Client: The target is a NIPSNAP domain-containing protein: MFYRRKHYIIKSSFIETFNDHFNNTNLPNQLKHGSRLVGRWMRDQKDGTTEVFAIWEYDHYEDYIAIETQIKNDRAHVARIKDWYELHGGRDHVLSEYILEVKNEALEDTVSK

The starting nanobody is: EVQLVESGGRLVRTGGSLRLSCAASGFTGSLFWEGWFRQAPGKEREVVAAILVETGRPTHASFVKGRFTISRDNAKNTVYLQMNSLKPEDTAVYYCAAEDPNPQKDGDDLFYWGQGTQVTVSS

A model of the two together, with the target as the first chain:
Amino acid sequence: MFYRRKHYIIKSSFIETFNDHFNNTNLPNQLKHGSRLVGRWMRDQKDGTTEVFAIWEYDHYEDYIAIETQIKNDRAHVARIKDWYELHGGRDHVLSEYILEVKNEALEDTVSK
Amino acid sequence: EVQLVESGGRLVRTGGSLRLSCAASGFTGSLFWEGWFRQAPGKEREVVAAILVETGRPTHASFVKGRFTISRDNAKNTVYLQMNSLKPEDTAVYYCAAEDPNPQKDGDDLFYWGQGTQVTVSS
């Protein structure tokens, strides 16, 4: 098993737009290409930002790499992502004002089987 | 920004050995993983091997297991692919690839690619 955590710091005023984008666009595409979602959560940081993170599961991390390659080659999906950024002021604007931090981290499973 | 430069691709005979190198530069932190893909004529690019940069844990595609070994020199930011027992089916352009775990500039998960190095295995 390979687990990764995708972690974000989001301006709280943007959180509904951000979560709608995940649910309507990114999640269906990830599932279509074979990713498995363990869960996705948010936590208000009380400073005008919201923490969001998801845990994804794969059989092996070469499967993660292969799936992400397929997603990046999915031209219709890539076009939907581009259009979403344009709708919200352009990529540079969204990344400077709303999506403040992004991390992708490998996780170690600690539970004995 | 991030630059990946492959070297070492050449013509070798079946059963021969070859070592590919990929030097990485232009990143501000640690990469998430580095690895090798290959693309044969008329086929899609496929993962050959990868290494998690933080832990050094390697993975290899099943079609190369036991023949190819990925390794990394952290001091040089260089990843290697040792290719043994080469077969004509291994003929392809080999690409170095990496992922930046902090793609804040781009906002999406972003793979970086080298220009590729040709490996040809003759009968």
């Amino acid at each position: 098993m390979f687990y990764r955590r995708k972690h974000y710091i989001i301006k709280s005023s943007f959180i509904e737009t951000f979560n709608d984008h995940f649910n309507n666009t990114n999640l269906p595409n990830q599932l279509k290409h074979g990713s498995r979602l363990v869960g996705r959560w948010m936590r208000d940081q009380k400073d005008g930002t919201t923490e969001v993170f998801a845990i994804w599961e794969y059989d092996h991390y070469e499967d993660y790499i292969a799936i992400e390659t397929q997603i990046k080659n999915d031209r219709a999906h890539v076009a939907r992502i581009k259009d979403w950024y344009e709708l919200h002021g352009g990529r540079d604007h969204v990344l400077s004002e709303y999506i403040l931090e992004v991390k992708n981290e490998a996780l170690e499973d600690t539970v004995s089987k | 920004e991030v630059q990946l430069v492959e070297s070492g691709g050449r013509l070798v005979r079946t059963g021969g050995s070859l070592r590919l190198s990929c030097a990485a530069s232009g990143f501000t932190g640690s990469l998430f993983w580095e690895g090798w893909f290959r693309q044969a004529p008329g086929k899609e690019r496929e993962v050959v091997a990868a290494i998690l940069v933080e832990t050094g844990r390697p993975t290899h595609a099943s079609f190369v297991k036991g023949r190819f070994t990925i390794s990394r020199d952290n001091a040089k930011n260089t990843v290697y692919l040792q290719m043994n027992s080469l077969k004509p089916e291994d003929t392809a352009v080999y690409y170095c690839a990496a992922e930046d775990p902090n793609p804040q500039k781009d906002g999406d998960d972003l793979f970086y690619w080298g220009q590729g190095t040709q490996v040809t295995v003759s009968s």

Consultant: All structures and binding outcomes here are computer predictions, not measurements.

Client: Numbering sequentially along each chain, do the binder changes Pro58 to Thr, Leu110 to Glu and Phe111 to Tyr raise or lower binding? The first two graze target Tyr61 and Lys72 respectively; Phe111 lies against Glu68 and Lys72.

Consultant: They lower predicted binding. No reliable pose emerges to explain why, and the starting design remains the parent.

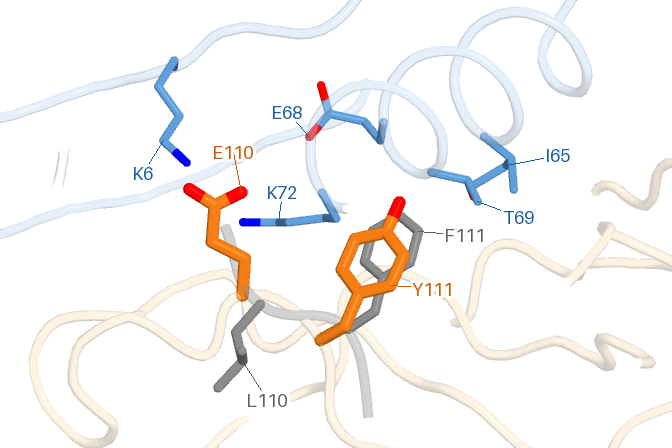
Phe111 to Tyr and Leu110 to Glu (old side chains gray, new orange) near target Glu68 and Lys72 (blue). Throughout, dashed lines are the polar contacts of just the one model drawn; only those that persist from model to model count as bonds in the text.

Client: What about Pro101 to Ser, Lys105 to Leu and Phe111 to Trp? Pro101 pairs backbones with target Asn104, and Lys105 brushes Leu95.

Consultant: Predicted binding improves, making this the parent. All three keep their partners. Tryptophan's larger ring may cover target Glu68 and Lys72 better, though its contribution isn't isolated.

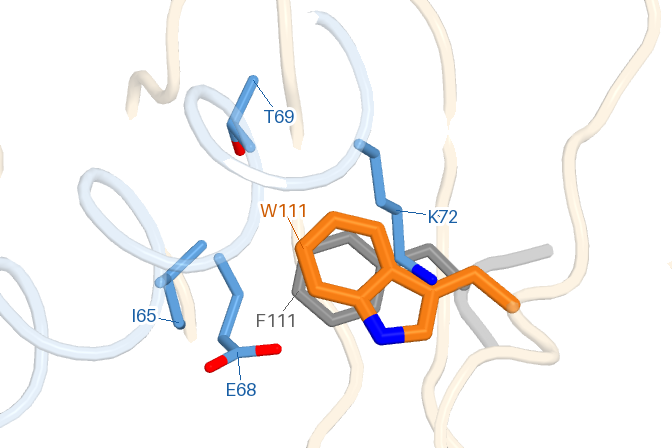
Phe111 to Trp beside target Glu68, Thr69 and Lys72.

Client: How do Ala50 to Arg, Arg57 to Lys and Glu99 to Gln affect affinity? The first two hydrogen-bond through their backbones to target Tyr61; Glu99 bonds to Tyr64 and Asn104.

Consultant: Computed affinity decreases sharply, with no dependable pose. Arginine might crowd target Tyr61, or glutamine might accept hydrogen bonds less well.

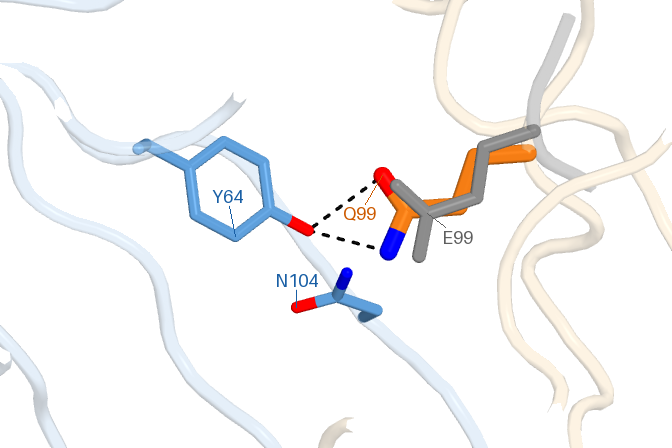
Glu99 to Gln near target Tyr64 and Asn104.

Client: Which way does binding go with Arg57 to Leu, Ser101 to Ala, Leu110 to Glu and Trp111 to Arg? Ser101 pairs with target Asn104, and Trp111 covers Glu68 and Lys72.

Consultant: Lower, in the prediction. Leu57 contacts target Tyr61 and Arg111 bonds to Ile65 and Thr69, but Ala101 loses the backbone pairing. That loss, or removing the aromatic ring, may outweigh the gains.

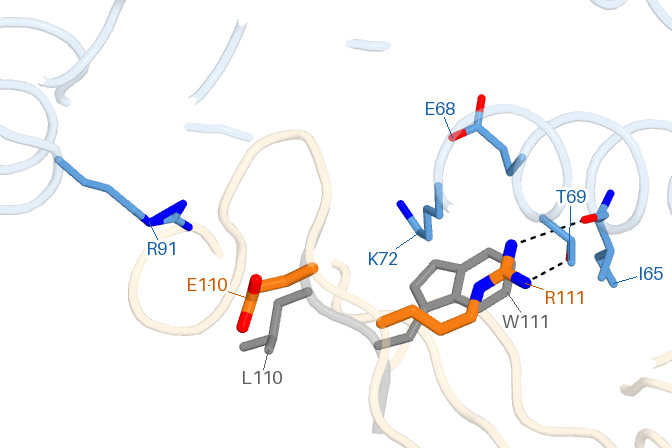
Trp111 to Arg and Leu110 to Glu near target Ile65, Thr69 and Lys72.

Client: And Ser101 to Ala, Asn102 to Val and Gly107 to Pro? Asn102 skims target Val102 and Lys103; Gly107 skims Arg91 and Leu95.

Consultant: They impair modelled binding. Ala101 keeps the pairing here, and Pro107 meets target Tyr85 and Leu95. Framework contacts with target Ala66 and Thr69 disappear, so a stiffer CDR3 may tilt the binder.

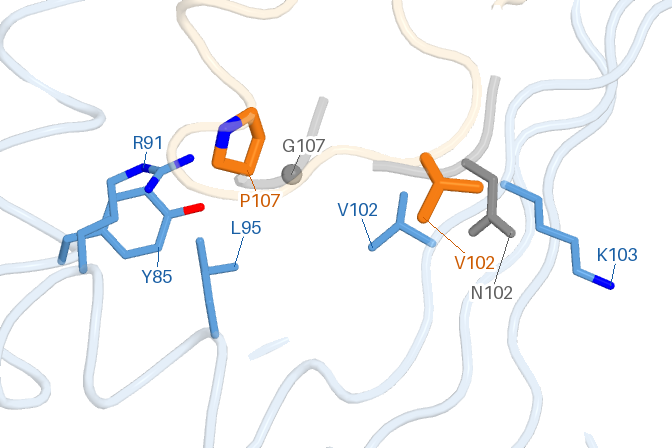
Gly107 to Pro and Asn102 to Val near target Tyr85, Leu95 and Val102.

Client: What happens to affinity with Pro58 to Tyr, Asn102 to Asp and Asp106 to Pro? Only Asp106 has a substantial contact, a backbone hydrogen bond to target Arg91.

Consultant: It is expected to decrease. Pro106 trades that bond for packing against target Ile99, while binder Phe37 leaves target Ile65 and Thr69. Again, proline may distort the loop.

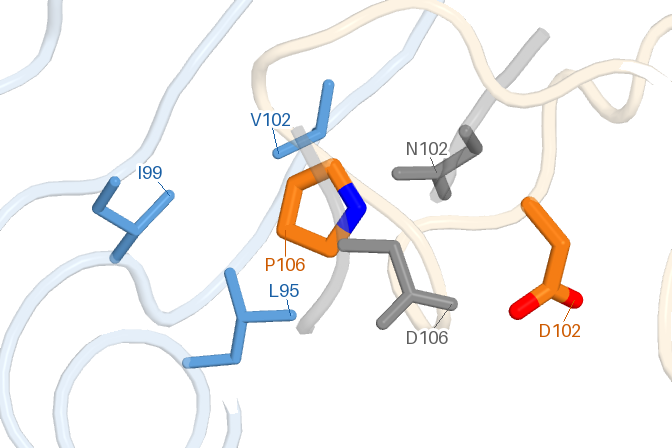
Asp106 to Pro and Asn102 to Asp near target Ile99 and Val102, with the parent overlaid on the new pose.

Client: Do Asn102 to Arg, Asp106 to Gly and Leu110 to Val, with those same starting contacts, shift binding?

Consultant: They roughly preserve predicted binding, and the parent stays. Gly106 loses the bond to target Arg91 and Val110 has no stable partner, suggesting these positions contribute little in this pose.

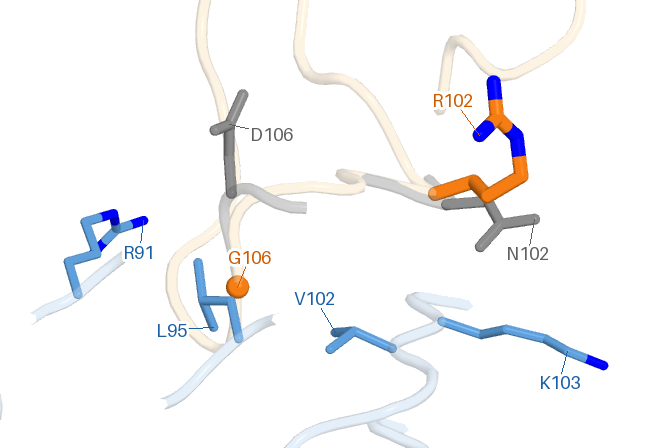
Asp106 to Gly and Asn102 to Arg near target Arg91 and Val102.

Client: How about Phe32 to His, Arg57 to Gly, Leu105 to Arg and Asp108 to Glu? Phe32 rests on target Tyr64 and strand residues 104 to 106. Asp108 salt-bridges target Lys6 and bonds to Tyr8.

Consultant: Predicted binding is badly impaired, and the pose is uncertain. Making two hydrophobic side chains polar is one possible cause.

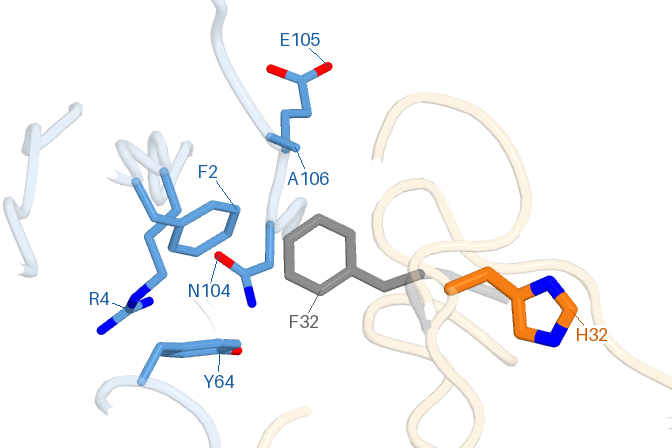
Phe32 to His near target Phe2, Tyr64 and Asn104.

Client: Evaluate Pro103 to Gly, Gly107 to Asp and Leu110 to Asp. Pro103 sits against target Val102; the others make only glancing contacts.

Consultant: Computed affinity increases, and this becomes the parent. Gly103 pairs backbones with target Val102. Asp107 hydrogen-bonds to target Gln30 and His77, despite the like charge of nearby Glu68. Glycine's flexibility plausibly lets CDR3 settle where aspartate finds partners.

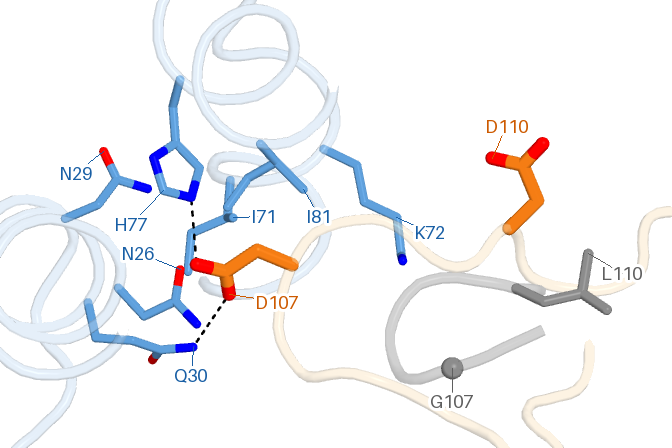
Gly107 to Asp and Leu110 to Asp near target Gln30, Lys72 and His77, with the earlier binder overlaid on the new pose.

Client: From there, do Phe32 to Ile, Ser101 to His and Asp107 to Ser raise or lower binding? Phe32 and Ser101 still hold the target strand around Asn104.

Consultant: They are predicted to lower it. His101 keeps its pairing, but Ile32 hardly reaches the strand and Ser107 has no lasting contact. Both replacements may be too short.

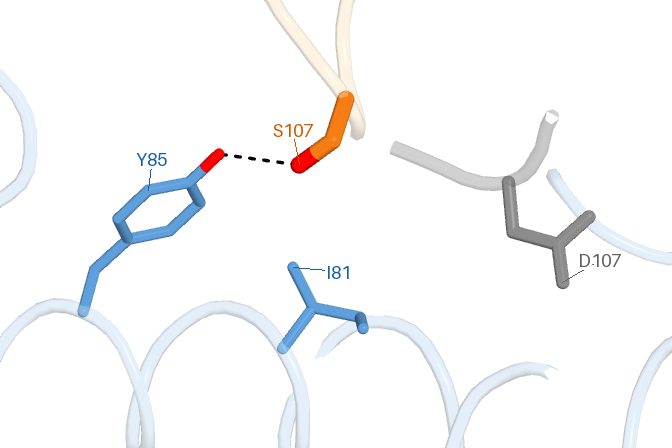
Asp107 to Ser near target Ile81 and Tyr85, with the parent overlaid on the new pose.

Client: And Thr59 to His, Glu99 to Phe, Ser101 to Gln and Asn102 to Ser? Thr59 hydrogen-bonds to target Glu62, Glu99 to Tyr64 and Asn104, and Ser101 to Asn104.

Consultant: They greatly impair modelled binding. All those bonds vanish, as does the pairing with target Val102. The remaining packing probably cannot replace them.

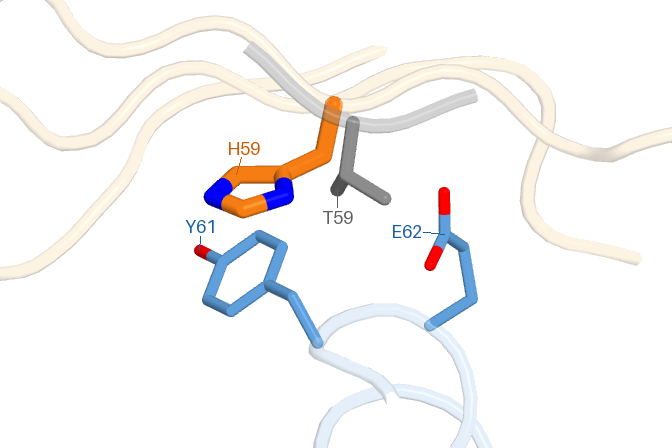
Thr59 to His beside target Tyr61 and Glu62.

Client: How does affinity respond to Trp33 to Tyr, Thr59 to Phe, Asp106 to Gly and Asp109 to Glu? Trp33 touches target Tyr61 and Ile65, Asp106 now bonds to Lys6 and Tyr8, and Asp109's backbone bonds to Lys72.

Consultant: Predicted affinity falls steeply. Glu109 gains a salt bridge to target Arg91, but Phe59 and Gly106 lose their predecessors' bonds. Glycine at 106 is tolerated in the earlier parent, so any cost there probably reflects aspartate's new partners.

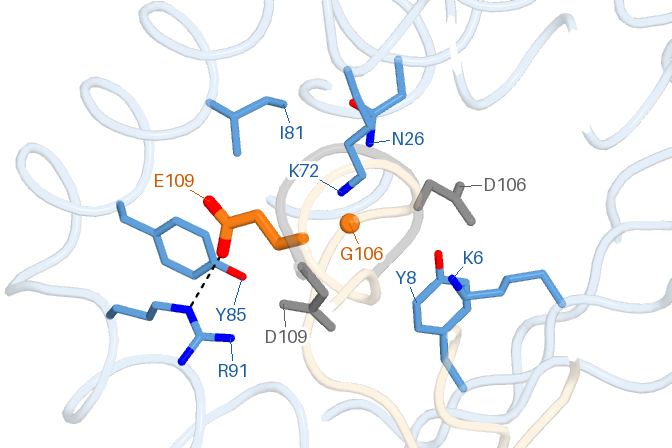
Asp106 to Gly and Asp109 to Glu near target Lys6, Tyr8 and Arg91.

Client: Is binding higher or lower with Phe32 to Tyr, Thr59 to Asn, Glu99 to Ala and Asp107 to Lys? Their target partners include Tyr64, Glu62, Asn104 and His77, respectively.

Consultant: Far lower, by prediction, with no trustworthy pose. Disturbing four anchors, one by charge reversal, may be too much.

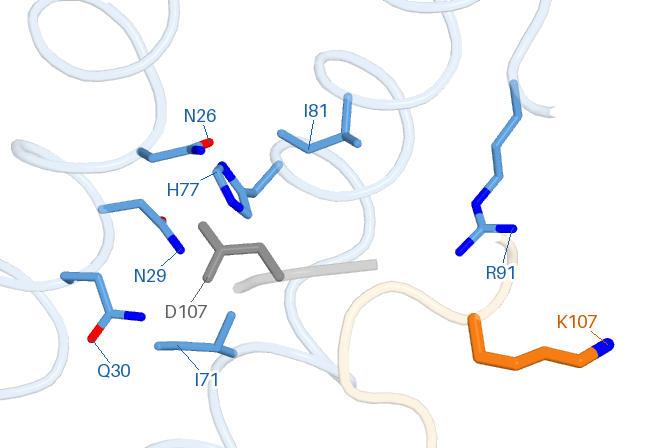
Asp107 to Lys near target Gln30 and His77, with the variant overlaid on the parent's pose.

Client: What of Leu52 to Gly, Arg57 to Leu, Pro58 to Thr and Gln104 to Ser? Leu52 contacts target Phe2, Tyr61 and Ala106, Arg57 grazes Phe2, Pro58 lacks a steady partner, and Gln104's backbone bonds to Lys6.

Consultant: Modelled binding improves, giving a new parent. Leu57 takes over packing against target Phe2 and Tyr61, perhaps using room freed by Gly52. Ser104 adds a hydrogen bond to target Arg91, and binder Asp110 salt-bridges target Lys72. The credit can't be apportioned.

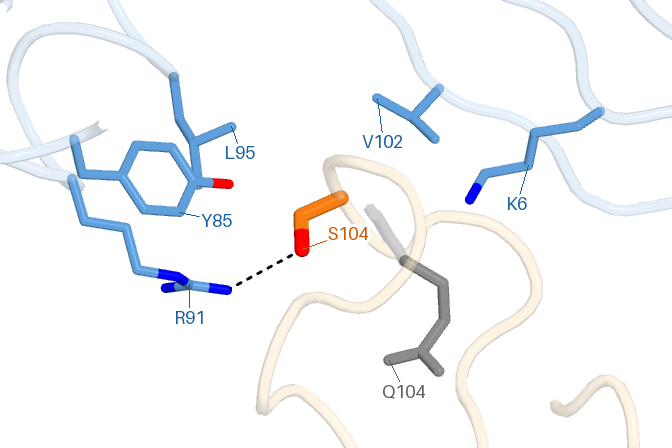
Gln104 to Ser near target Lys6, Arg91 and Leu95.

Client: Assess Ser101 to Leu, Ser104 to Phe and Asp107 to Thr. The serines bond as described; Asp107 now bonds to target Asn29, Gln30 and His77.

Consultant: Expected affinity decreases greatly. Phe104 packs against target Leu95, Ile99 and Val102 but loses serine's bonds, while Thr107 bonds only to target His77. Hydrophobic contact seems a poor substitute here.

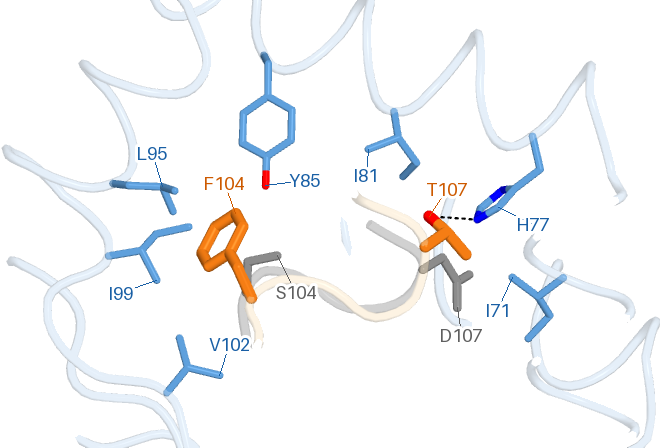
Asp107 to Thr and Ser104 to Phe near target His77, Leu95 and Ile99.

Client: Do Gly52 to Ala, Glu99 to Gln and Asp107 to Ser raise or lower binding? Gly52's backbone bonds to target Tyr61, and both acids have their familiar partners.

Consultant: They lower computed binding sharply. Gln99 loses target Asn104, Ser107 moves to Lys6, Tyr85 and Ile99, and binder Leu57 leaves target Phe2. The carboxylates may be what holds CDR3 in place.

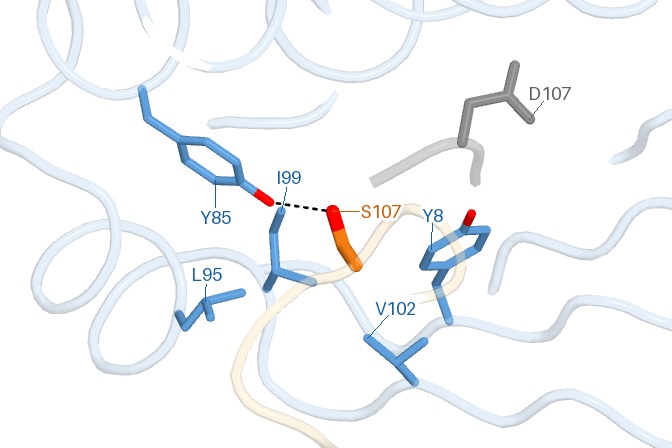
Asp107 to Ser near target Tyr85 and Ile99, with the parent overlaid on the new pose.

Client: And Gly52 to Leu, Thr58 to Ile and Leu105 to His? Thr58 brushes target Tyr61; Leu105 now nestles among target Phe18, His21, Trp84 and Tyr85.

Consultant: They severely impair predicted binding. Leu52 regains target Phe2 while binder Phe32 loses it, and His105 leaves the aromatic pocket, which probably prefers a nonpolar occupant.

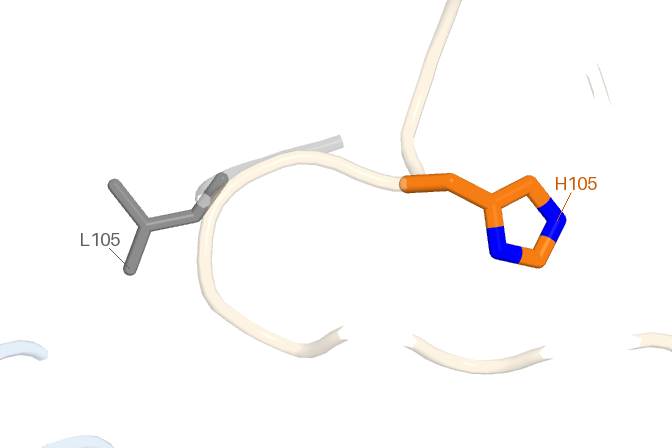
Leu105 to His, with the parent overlaid on the new pose and no target residue near enough to draw.

Client: How do Asn102 to Ile, Asp106 to Leu and Asp107 to Leu affect affinity? Asn102 skims target Val102, while the aspartates bond to Lys6, Tyr8, Asn29, Gln30 and His77.

Consultant: Modelled affinity decreases. Both leucines shift toward target Ile81, presumably because their side chains cannot satisfy those polar partners.

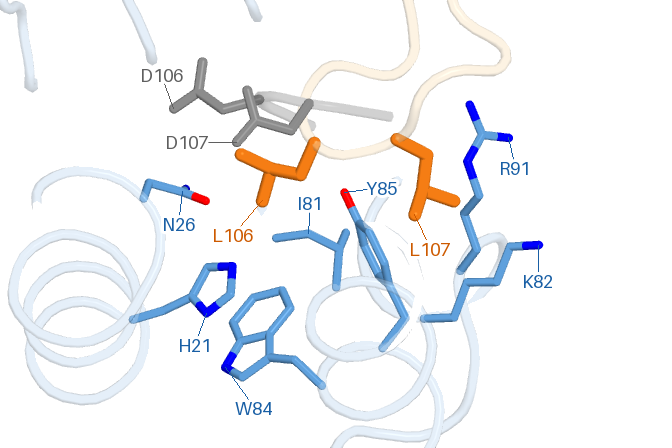
Asp106 to Leu and Asp107 to Leu near target Ile81 and Tyr85, with the parent overlaid on the new pose.

Client: Which design is best overall?

Consultant: The current parent, predicted to bind far better than the start, with a confidently modelled interface. It carries Gly52, Leu57, Thr58, Ser101, Gly103, Ser104, Leu105, Asp107, Asp110 and Trp111: EVQLVESGGRLVRTGGSLRLSCAASGFTGSLFWEGWFRQAPGKEREVVAAIGVETGLTTHASFVKGRFTISRDNAKNTVYLQMNSLKPEDTAVYYCAAEDSNGSLDDDDDWYWGQGTQVTVSS

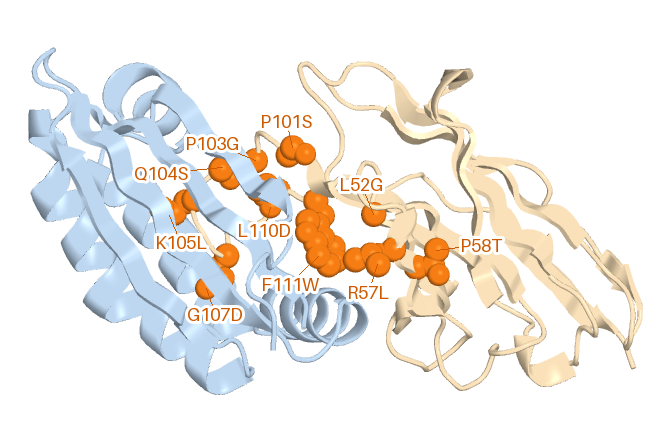
The final complex, target pale blue and binder pale orange, with changed side chains as orange spheres.

Client: What does this target want from a binder?

Consultant: The predictions favor an acidic CDR3 around a hydrophobic anchor. Binder Leu105 fills the aromatic pocket. Among the acids, Glu99 engages target Tyr64 and Asn104, Asp107 engages Asn29, Gln30 and His77, and Asp106, Asp108 and Asp110 pair with target Lys6, Arg91 and Lys72. Small residues at binder 101, 103 and 104 appear to suit backbone bonding along the target's strands.

Elsewhere, they favor nonpolar packing: binder Phe32 and Leu57 around target Phe2, Tyr61 and Tyr64, and Trp111 across target Glu68 and Lys72, with compact Thr59 beside target Glu62. They disfavor replacing binder Phe32, Thr59, Glu99 or Asp107, making 105 polar, or putting proline at 106 or 107. Every variant combines changes, so these single-position lessons remain inferences.